# Side-chain replacements in a minibinder against a phosphotyrosine protein phosphatase I domain-containing protein

Target sequence: MTERKKILIICTGNSARSQMAEGLLRHMRSDVYDVFSAGTHPSSVRPEAVEALRERGIDISGSRSKSVDEFAAVEIDFVLTVCDDASEACPLFPAKTMLIHHGFRDPAHAVGDFESRLKAFREVCDEIAEYLEKDFLPLIEAEALILP

Starting binder sequence: SEAAREERRMKEVLIKALAHFLKTIEGNAESFFERVRKREERGAPGAAEKIARMKELIKEMQRLLKQFQADVDGTTREELAEFFSLFRQYFRLL

Modelled complex:
């Protein structure tokens, strides 16, 4: 049996966008892919990200922010960078790794009480889910059929 | 034959997916060019040359896609693989 292809989603802090993307993508297709996320400068998982996914029935409360360095010896098939800083500071991957970039706004810039900040996270989470379903997954599945 | 009809349907699905991917690249192109320019402002040289190559890669992907859409049955696996090679080159420039 061939090992599942591995997807690594990268942003700067691995606290919001990449955590939400990991949770969404794993929920959608962990039957086919091993999904991970990491940061170039890891911090801690935002409670707003946990709650936005919980509202979708997805539990990431046990997730931690991780450095991209933890994946140095891991053979990654697809890298998705989801913030502008990560794409600029992202370490070089081998030529066989497919690099894809799609930036989302940083919901952590939202101000106000938890509910106000959660609204921004929810909106970005919805944007990420749509992108993964309509753009990202069809792309990597098409590539896999052509280039086994 | 049934095998031939199935192969054509698979190619139609793939070509439609490639059309969607290229449309997304086209829609994001100015944002990506601006990101490459910003890296030069921070010391990374060659933004104009990278952007010119990104534009050439888009044009080449557009040409291949038109070719695929015009002749689904004549589209080869090697030609589809070439489209993905151009796609990979594009994102390595970011």
């Amino acid at each position: 049996m061939t090992e599942r292809k591995k997807i690594l989603i990268i942003c700067t802090g691995n606290s919001a966008r990449s955590q939400m993307a990991e949770g969404l993508l794993r929920h959608m297709r962990s039957d086919v892919y091993d999904v991970f996320s990491a940061g170039t400068h890891p911090s801690s998982v935002r409670p707003e990200a946990v709650e936005a996914l919980r509202e979708r029935g997805i539990d990431i409360s046990g997730s931690r922010s991780k450095s991209v360095d933890e994946f140095a010896a891991v053979e990654i098939d697809f890298v998705l960078t989801v913030c502008d800083d990560a794409s600029e500071a992202c370490p070089l991957f081998p030529a066989k790794t497919m690099l894809i970039h799609h930036g989302f706004r940083d919901p952590a810039h939202a101000v106000g009480d938890f509910e106000s900040r959660l609204k921004a996270f929810r909106e970005v989470c919805d944007e990420i889910a749509e992108y993964l379903e309509k753009d990202f997954l069809p792309l990597i599945e098409a590539e896999a059929l052509i280039l086994p | 034959s049934e095998a031939a009809r199935e192969e054509r349907r698979m190619k139609e699905v793939l070509i439609k997916a490639l059309a969607h991917f290229l449309k997304t690249i086209e829609g994001n192109a100015e944002s990506f060019f601006e990101r490459v320019r910003k890296r030069e402002e921070r010391g990374a040289p060659g933004a104009a040359e990278k952007i010119a190559r990104m534009k050439e890669l888009i044009k080449e992907m557009q040409r291949l896609l038109k070719q695929f859409q015009a002749d689904v049955d004549g589209t080869t696996r090697e030609e589809l693989a070439e489209f993905f090679s151009l796609f990979r080159q594009y994102f390595r420039l970011l």

The target is a phosphotyrosine protein phosphatase I domain-containing protein, and the sequence shown may be a single domain of it. The site centres on a target strand, M98 to H102. On one side lies a target helix bearing hydrophobic L139, A142, L145 and I146 and acidic D135 and E143. On the other lie the target's acidic D84 and E88 and its loop from F93 to T97. The 94-residue binder meets this surface mainly through helices 1 and 3.

All structures and outcomes described here are computed from predicted models of the interface, and none is measured. Each design makes one replacement in the parent, meaning the best design up to that point, and is compared with it.

## R77A

Binder R77, in helix 3, rests against target I146 and hydrogen-bonds to its backbone. With alanine in its place, the design comes out behind in the prediction, and the parent stays. The variant cannot be placed reliably on the target, so its contacts are unknown. Alanine has neither the reach nor a side-chain hydrogen-bond donor, which probably explains the setback.

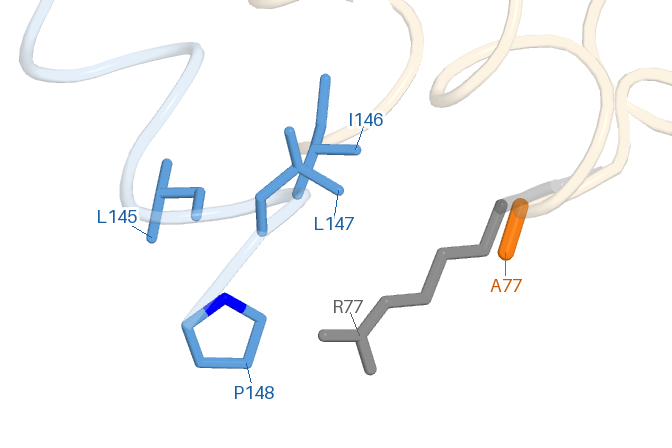
R77A laid onto the parent's pose, with the old side chain in gray, the new one in orange and target L145, I146, L147 and P148 in blue. In every panel, a dashed line is a polar contact in that particular model; only those that persist from model to model count as bonds in the text.

## R88K

Lysine replaces binder R88, a helix 3 residue that lies against target M98 and forms a salt bridge with target E143. The prediction puts this design behind the parent, so arginine is kept. Lysine makes both of the same contacts, and binder M10 gains one with target L145, so the contacts alone do not explain the result. Arginine's longer reach and broad, flat charged group may fit this spot better.

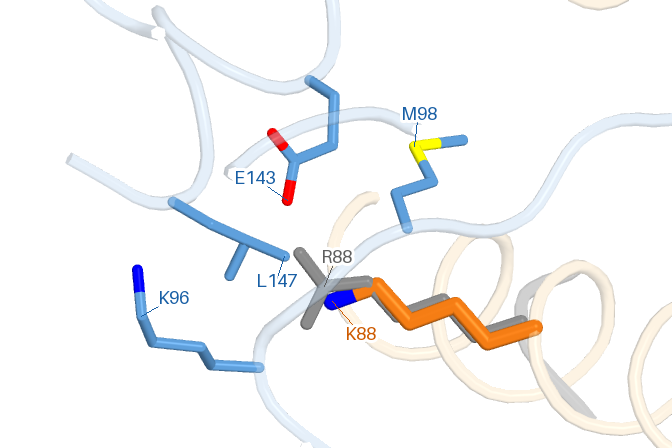
R88K beside target K96, M98, E143 and L147.

## R88V

The same binder arginine, with its contacts to target M98 and E143, is changed to valine. This design comes out far behind and is set aside. The model gives no dependable arrangement of the complex. A short, uncharged side chain cannot form the salt bridge, and valine's branching near the backbone is also unfavorable in a helix; either could contribute.

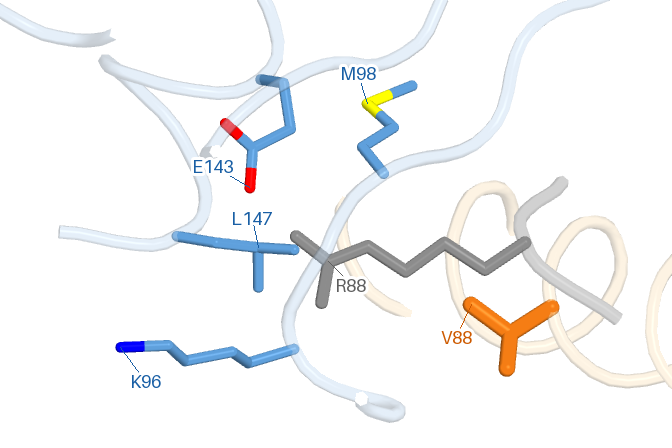
R88V with target K96, M98, E143 and L147.

## R88F

Phenylalanine puts an aromatic ring where binder R88 meets target M98 and E143. It falls far behind in the prediction, leaving the parent unchanged. How this variant sits on the target is uncertain. Taken with lysine and valine, the result suggests that hydrophobic bulk cannot stand in for a positive charge here, and that arginine supplies the charge in the more suitable shape.

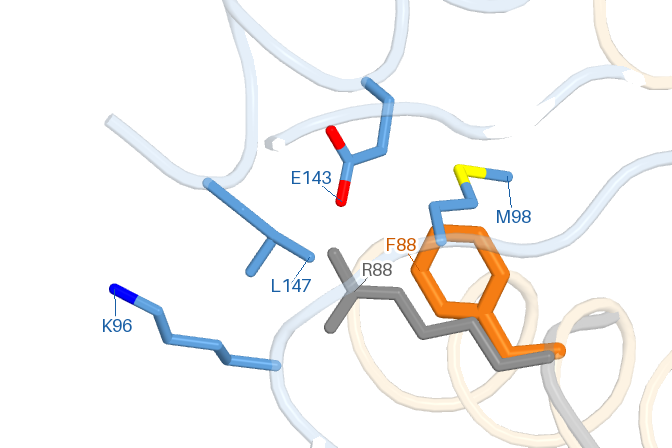
R88F laid onto the parent's pose, near target K96, M98, E143 and L147.

## F21V

Binder F21, in helix 1, touches target L139 and is reduced to valine. The design comes out about level with the parent, which is retained. Valine still reaches target L139, so a smaller hydrophobic group appears sufficient for that contact in this background.

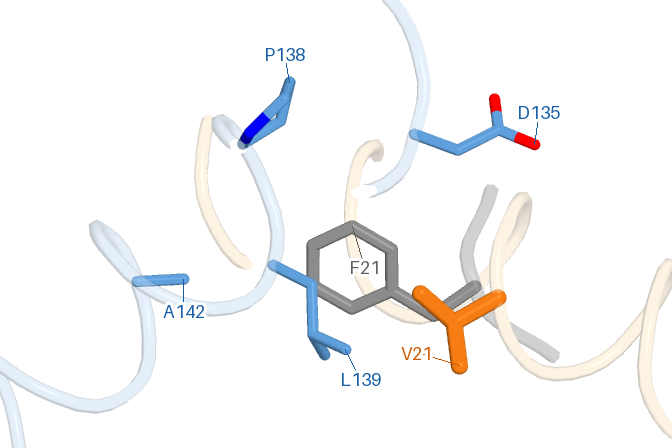
F21V facing target D135, P138, L139 and A142.

## R92L

Leucine replaces binder R92 in helix 3. The arginine hydrogen-bonds to the backbone of target F93, P94 and T97 and lies along target L99. In the prediction the design lands far behind, and R92 stays. No trustworthy placement emerges for the variant. Arginine can donate hydrogen bonds to several backbone carbonyls at once, whereas leucine's side chain offers none, so the binder likely loses its hold on the target loop.

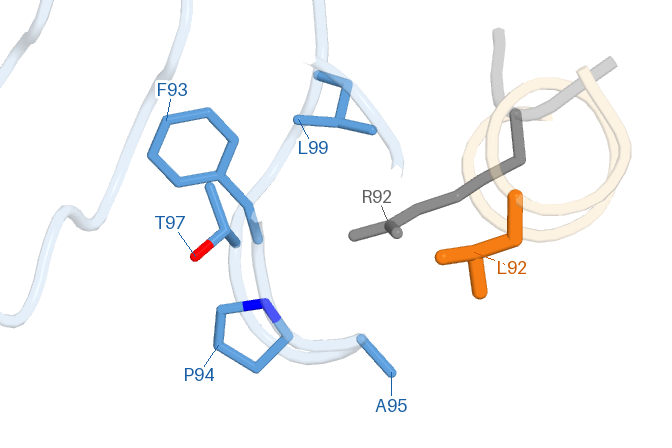
R92L next to target F93, P94, A95, T97 and L99.

## N28D

Binder N28, in helix 1, only grazes target H102. Changing it to aspartate preserves its size and adds a negative charge. The design comes out far ahead in the prediction and becomes the parent. Binder D28 now forms a hydrogen bond with target H102. A carboxylate is a stronger acceptor than an amide, which plausibly turns a marginal contact with the histidine into a useful one.

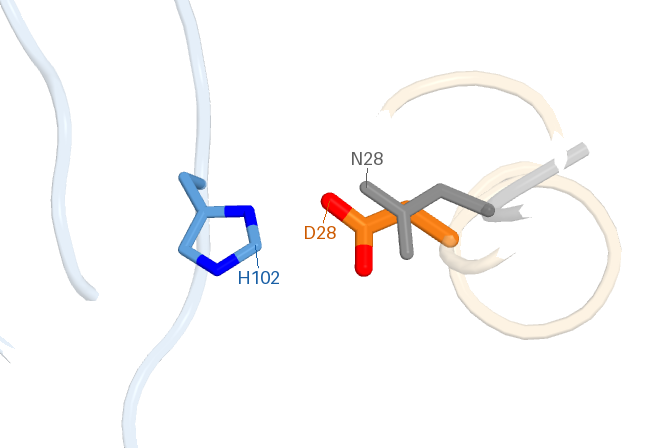
N28D opposite target H102.

## F21W

In the new parent, binder F21 contacts target I100, Y131, D135 and L139. Enlarging it to tryptophan leaves the design far behind, so phenylalanine remains. Tryptophan keeps those neighbors and adds a hydrogen bond to the backbone of target D135. Elsewhere, however, binder T24 and D28 lose their hydrogen bonds to target D135 and H102, respectively, and binder F87 loses contact with target I100. Since valine was tolerated earlier, the likely problem is excess bulk that displaces the surrounding interface.

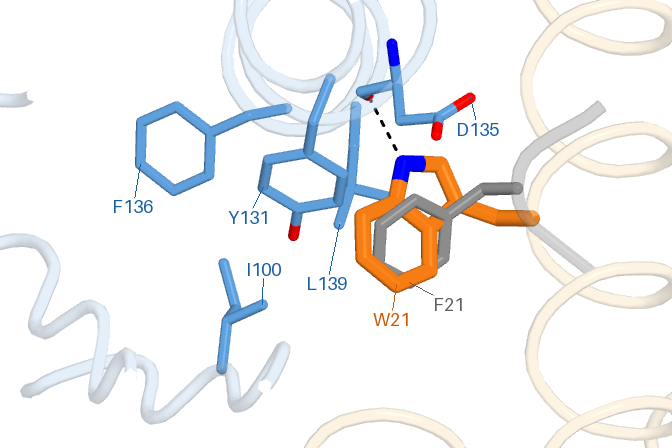
F21W among target I100, Y131, D135, F136 and L139.

## R39K

Lysine replaces binder R39, a helix 1 residue that in this parent makes only glancing contact with target S87. The prediction places the two designs about even, and arginine is retained. Lysine brushes the same serine just as lightly, so there is probably little to gain or lose.

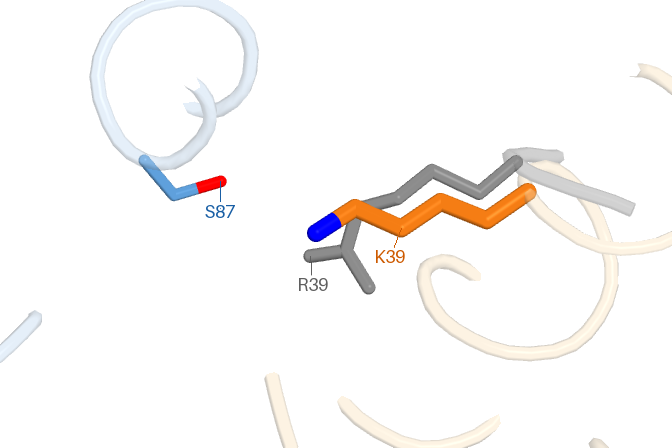
R39K near target S87.

## R35I

Binder R35, in helix 1, is changed to isoleucine. The arginine lies against target D84 and H101, forms a salt bridge with that aspartate, and hydrogen-bonds to its backbone and to target S87 and H101. The design comes out ahead, and I35 is carried forward. Isoleucine keeps only a packing contact with target D84, so the contacts do not account for the gain. One possibility is that confining a flexible, charged arginine and stripping away its water costs more than its polar bonds return.

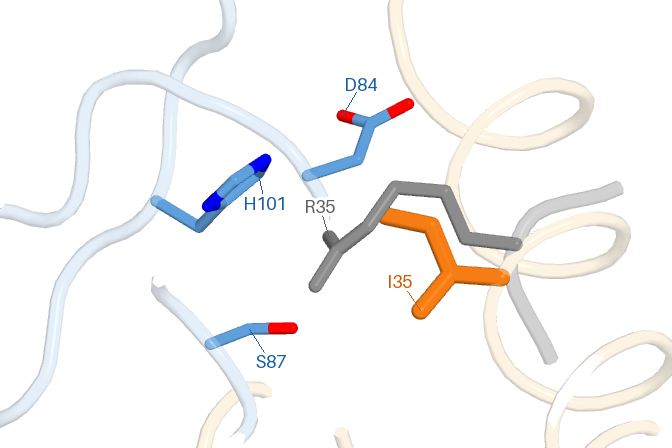
R35I with target D84, S87 and H101.

## L14V

Valine shortens binder L14, which sits in helix 1 against target A142, L145 and I146. This design also moves ahead in the prediction and takes over as parent. Valine touches the same target residues, leaving the cause unclear. A more compact side chain may let the two helices settle together more comfortably.

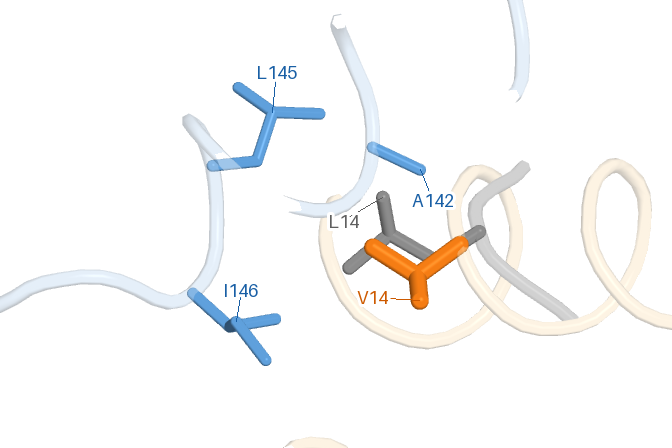
L14V against target A142, L145 and I146.

## F84K

Binder F84, in helix 3, covers target L139, A142, E143 and I146. With lysine there, the design comes out far behind and is dropped. Lysine forms a salt bridge with target E143 and touches target M98, but gives up the other contacts of the ring. Binder T24 and F87 also lose their packing with target D135 and I100, respectively, and binder R77 loses its hydrogen bond to the backbone of target I146. The new charge pair apparently cannot make up for uncovering a largely hydrophobic patch.

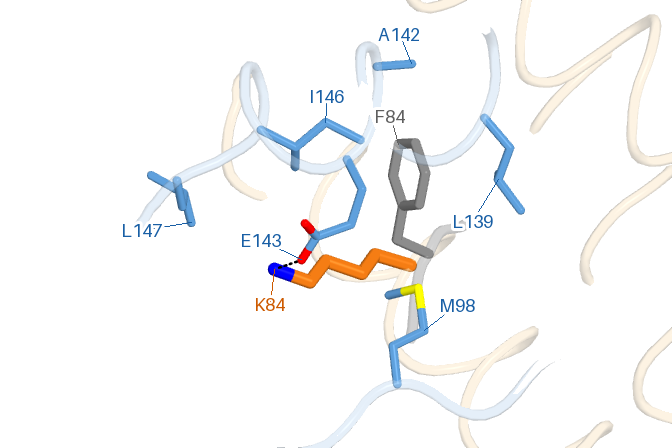
F84K among target M98, L139, A142, E143, I146 and L147.

## R39K

Lysine is tried again at binder position 39, where the current parent's arginine hydrogen-bonds to target S87 and leans against target S87 and E88. The design comes out neither ahead nor behind to any clear degree, so R39 stays. Lysine preserves the hydrogen bond without the packing, which suggests that the packing contributes little.

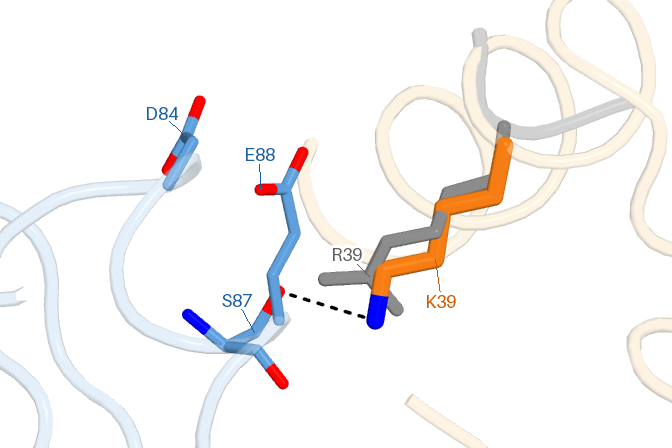
R39K beside target D84, S87 and E88.

## F87I

Isoleucine replaces binder F87, a helix 3 residue in contact with target M98, I100 and L139. The prediction puts the design ahead, making it the new parent. Isoleucine touches only target M98, and this narrower contact does not itself explain the improvement. Removing the ring may ease crowding with binder F21 and F84, which share this part of the target surface.

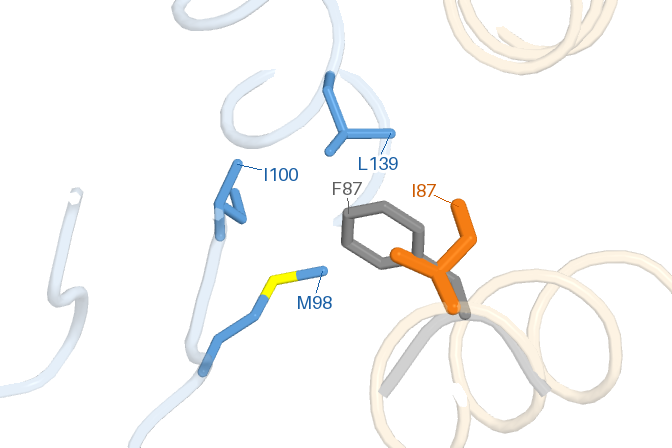
F87I facing target M98, I100 and L139.

## H20Y

Binder H20, in helix 1, is changed to tyrosine. The histidine rests on target K134 and D135, hydrogen-bonding to the aspartate and to the lysine's backbone. The design finishes about level in the prediction, and the parent stands. Tyrosine lies against both residues but makes neither hydrogen bond. Those bonds may be worth little here, or the larger ring may offset their loss.

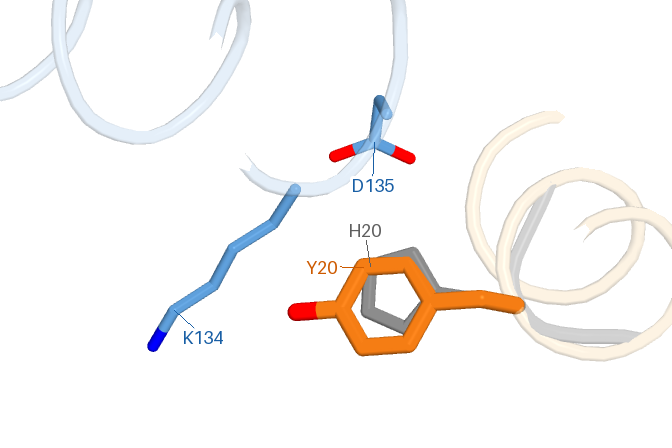
H20Y next to target K134 and D135.

## L14V/N28D/R35I/F87I

The best design overall carries L14V/N28D/R35I/F87I. It comes out far ahead of the starting binder, and its interface is predicted with confidence.

Final binder sequence: SEAAREERRMKEVVIKALAHFLKTIEGDAESFFEIVRKREERGAPGAAEKIARMKELIKEMQRLLKQFQADVDGTTREELAEFFSLIRQYFRLL

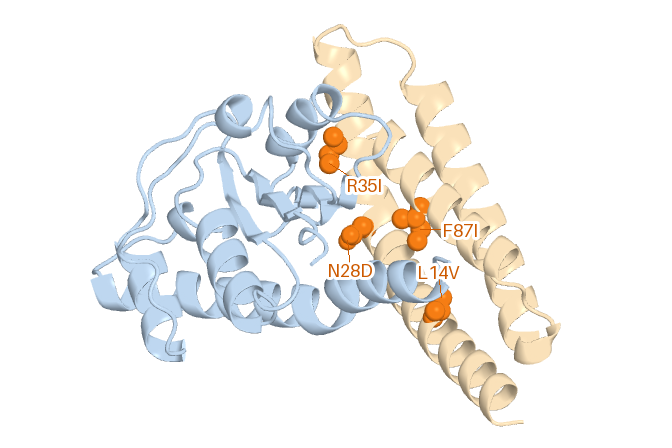
The whole final complex, with the target in pale blue, the binder in pale orange and the L14V/N28D/R35I/F87I side chains as orange spheres.

Against this target, the predictions favor a hydrophobic centre bordered by specific polar contacts. On binder helix 3, they favor phenylalanine at 84 over the target's L139 to I146 patch, with arginines at 77, 88 and 92. These arginines reach, respectively, the target backbone at L145 or I146, target E143, and the backbone of the target's F93 to T97 loop. On helix 1, the largest predicted gain comes from aspartate at 28, paired with target H102.

Compact hydrophobic side chains are favored at binder positions 14, 35 and 87, even where they touch less of the target. There is latitude for histidine or tyrosine at 20, arginine or lysine at 39 and, at least in the starting background, phenylalanine or valine at 21. The predictions argue against tryptophan at 21, lysine at 84, and nonpolar side chains in place of the arginines at 77, 88 and 92; at 88, even lysine falls short.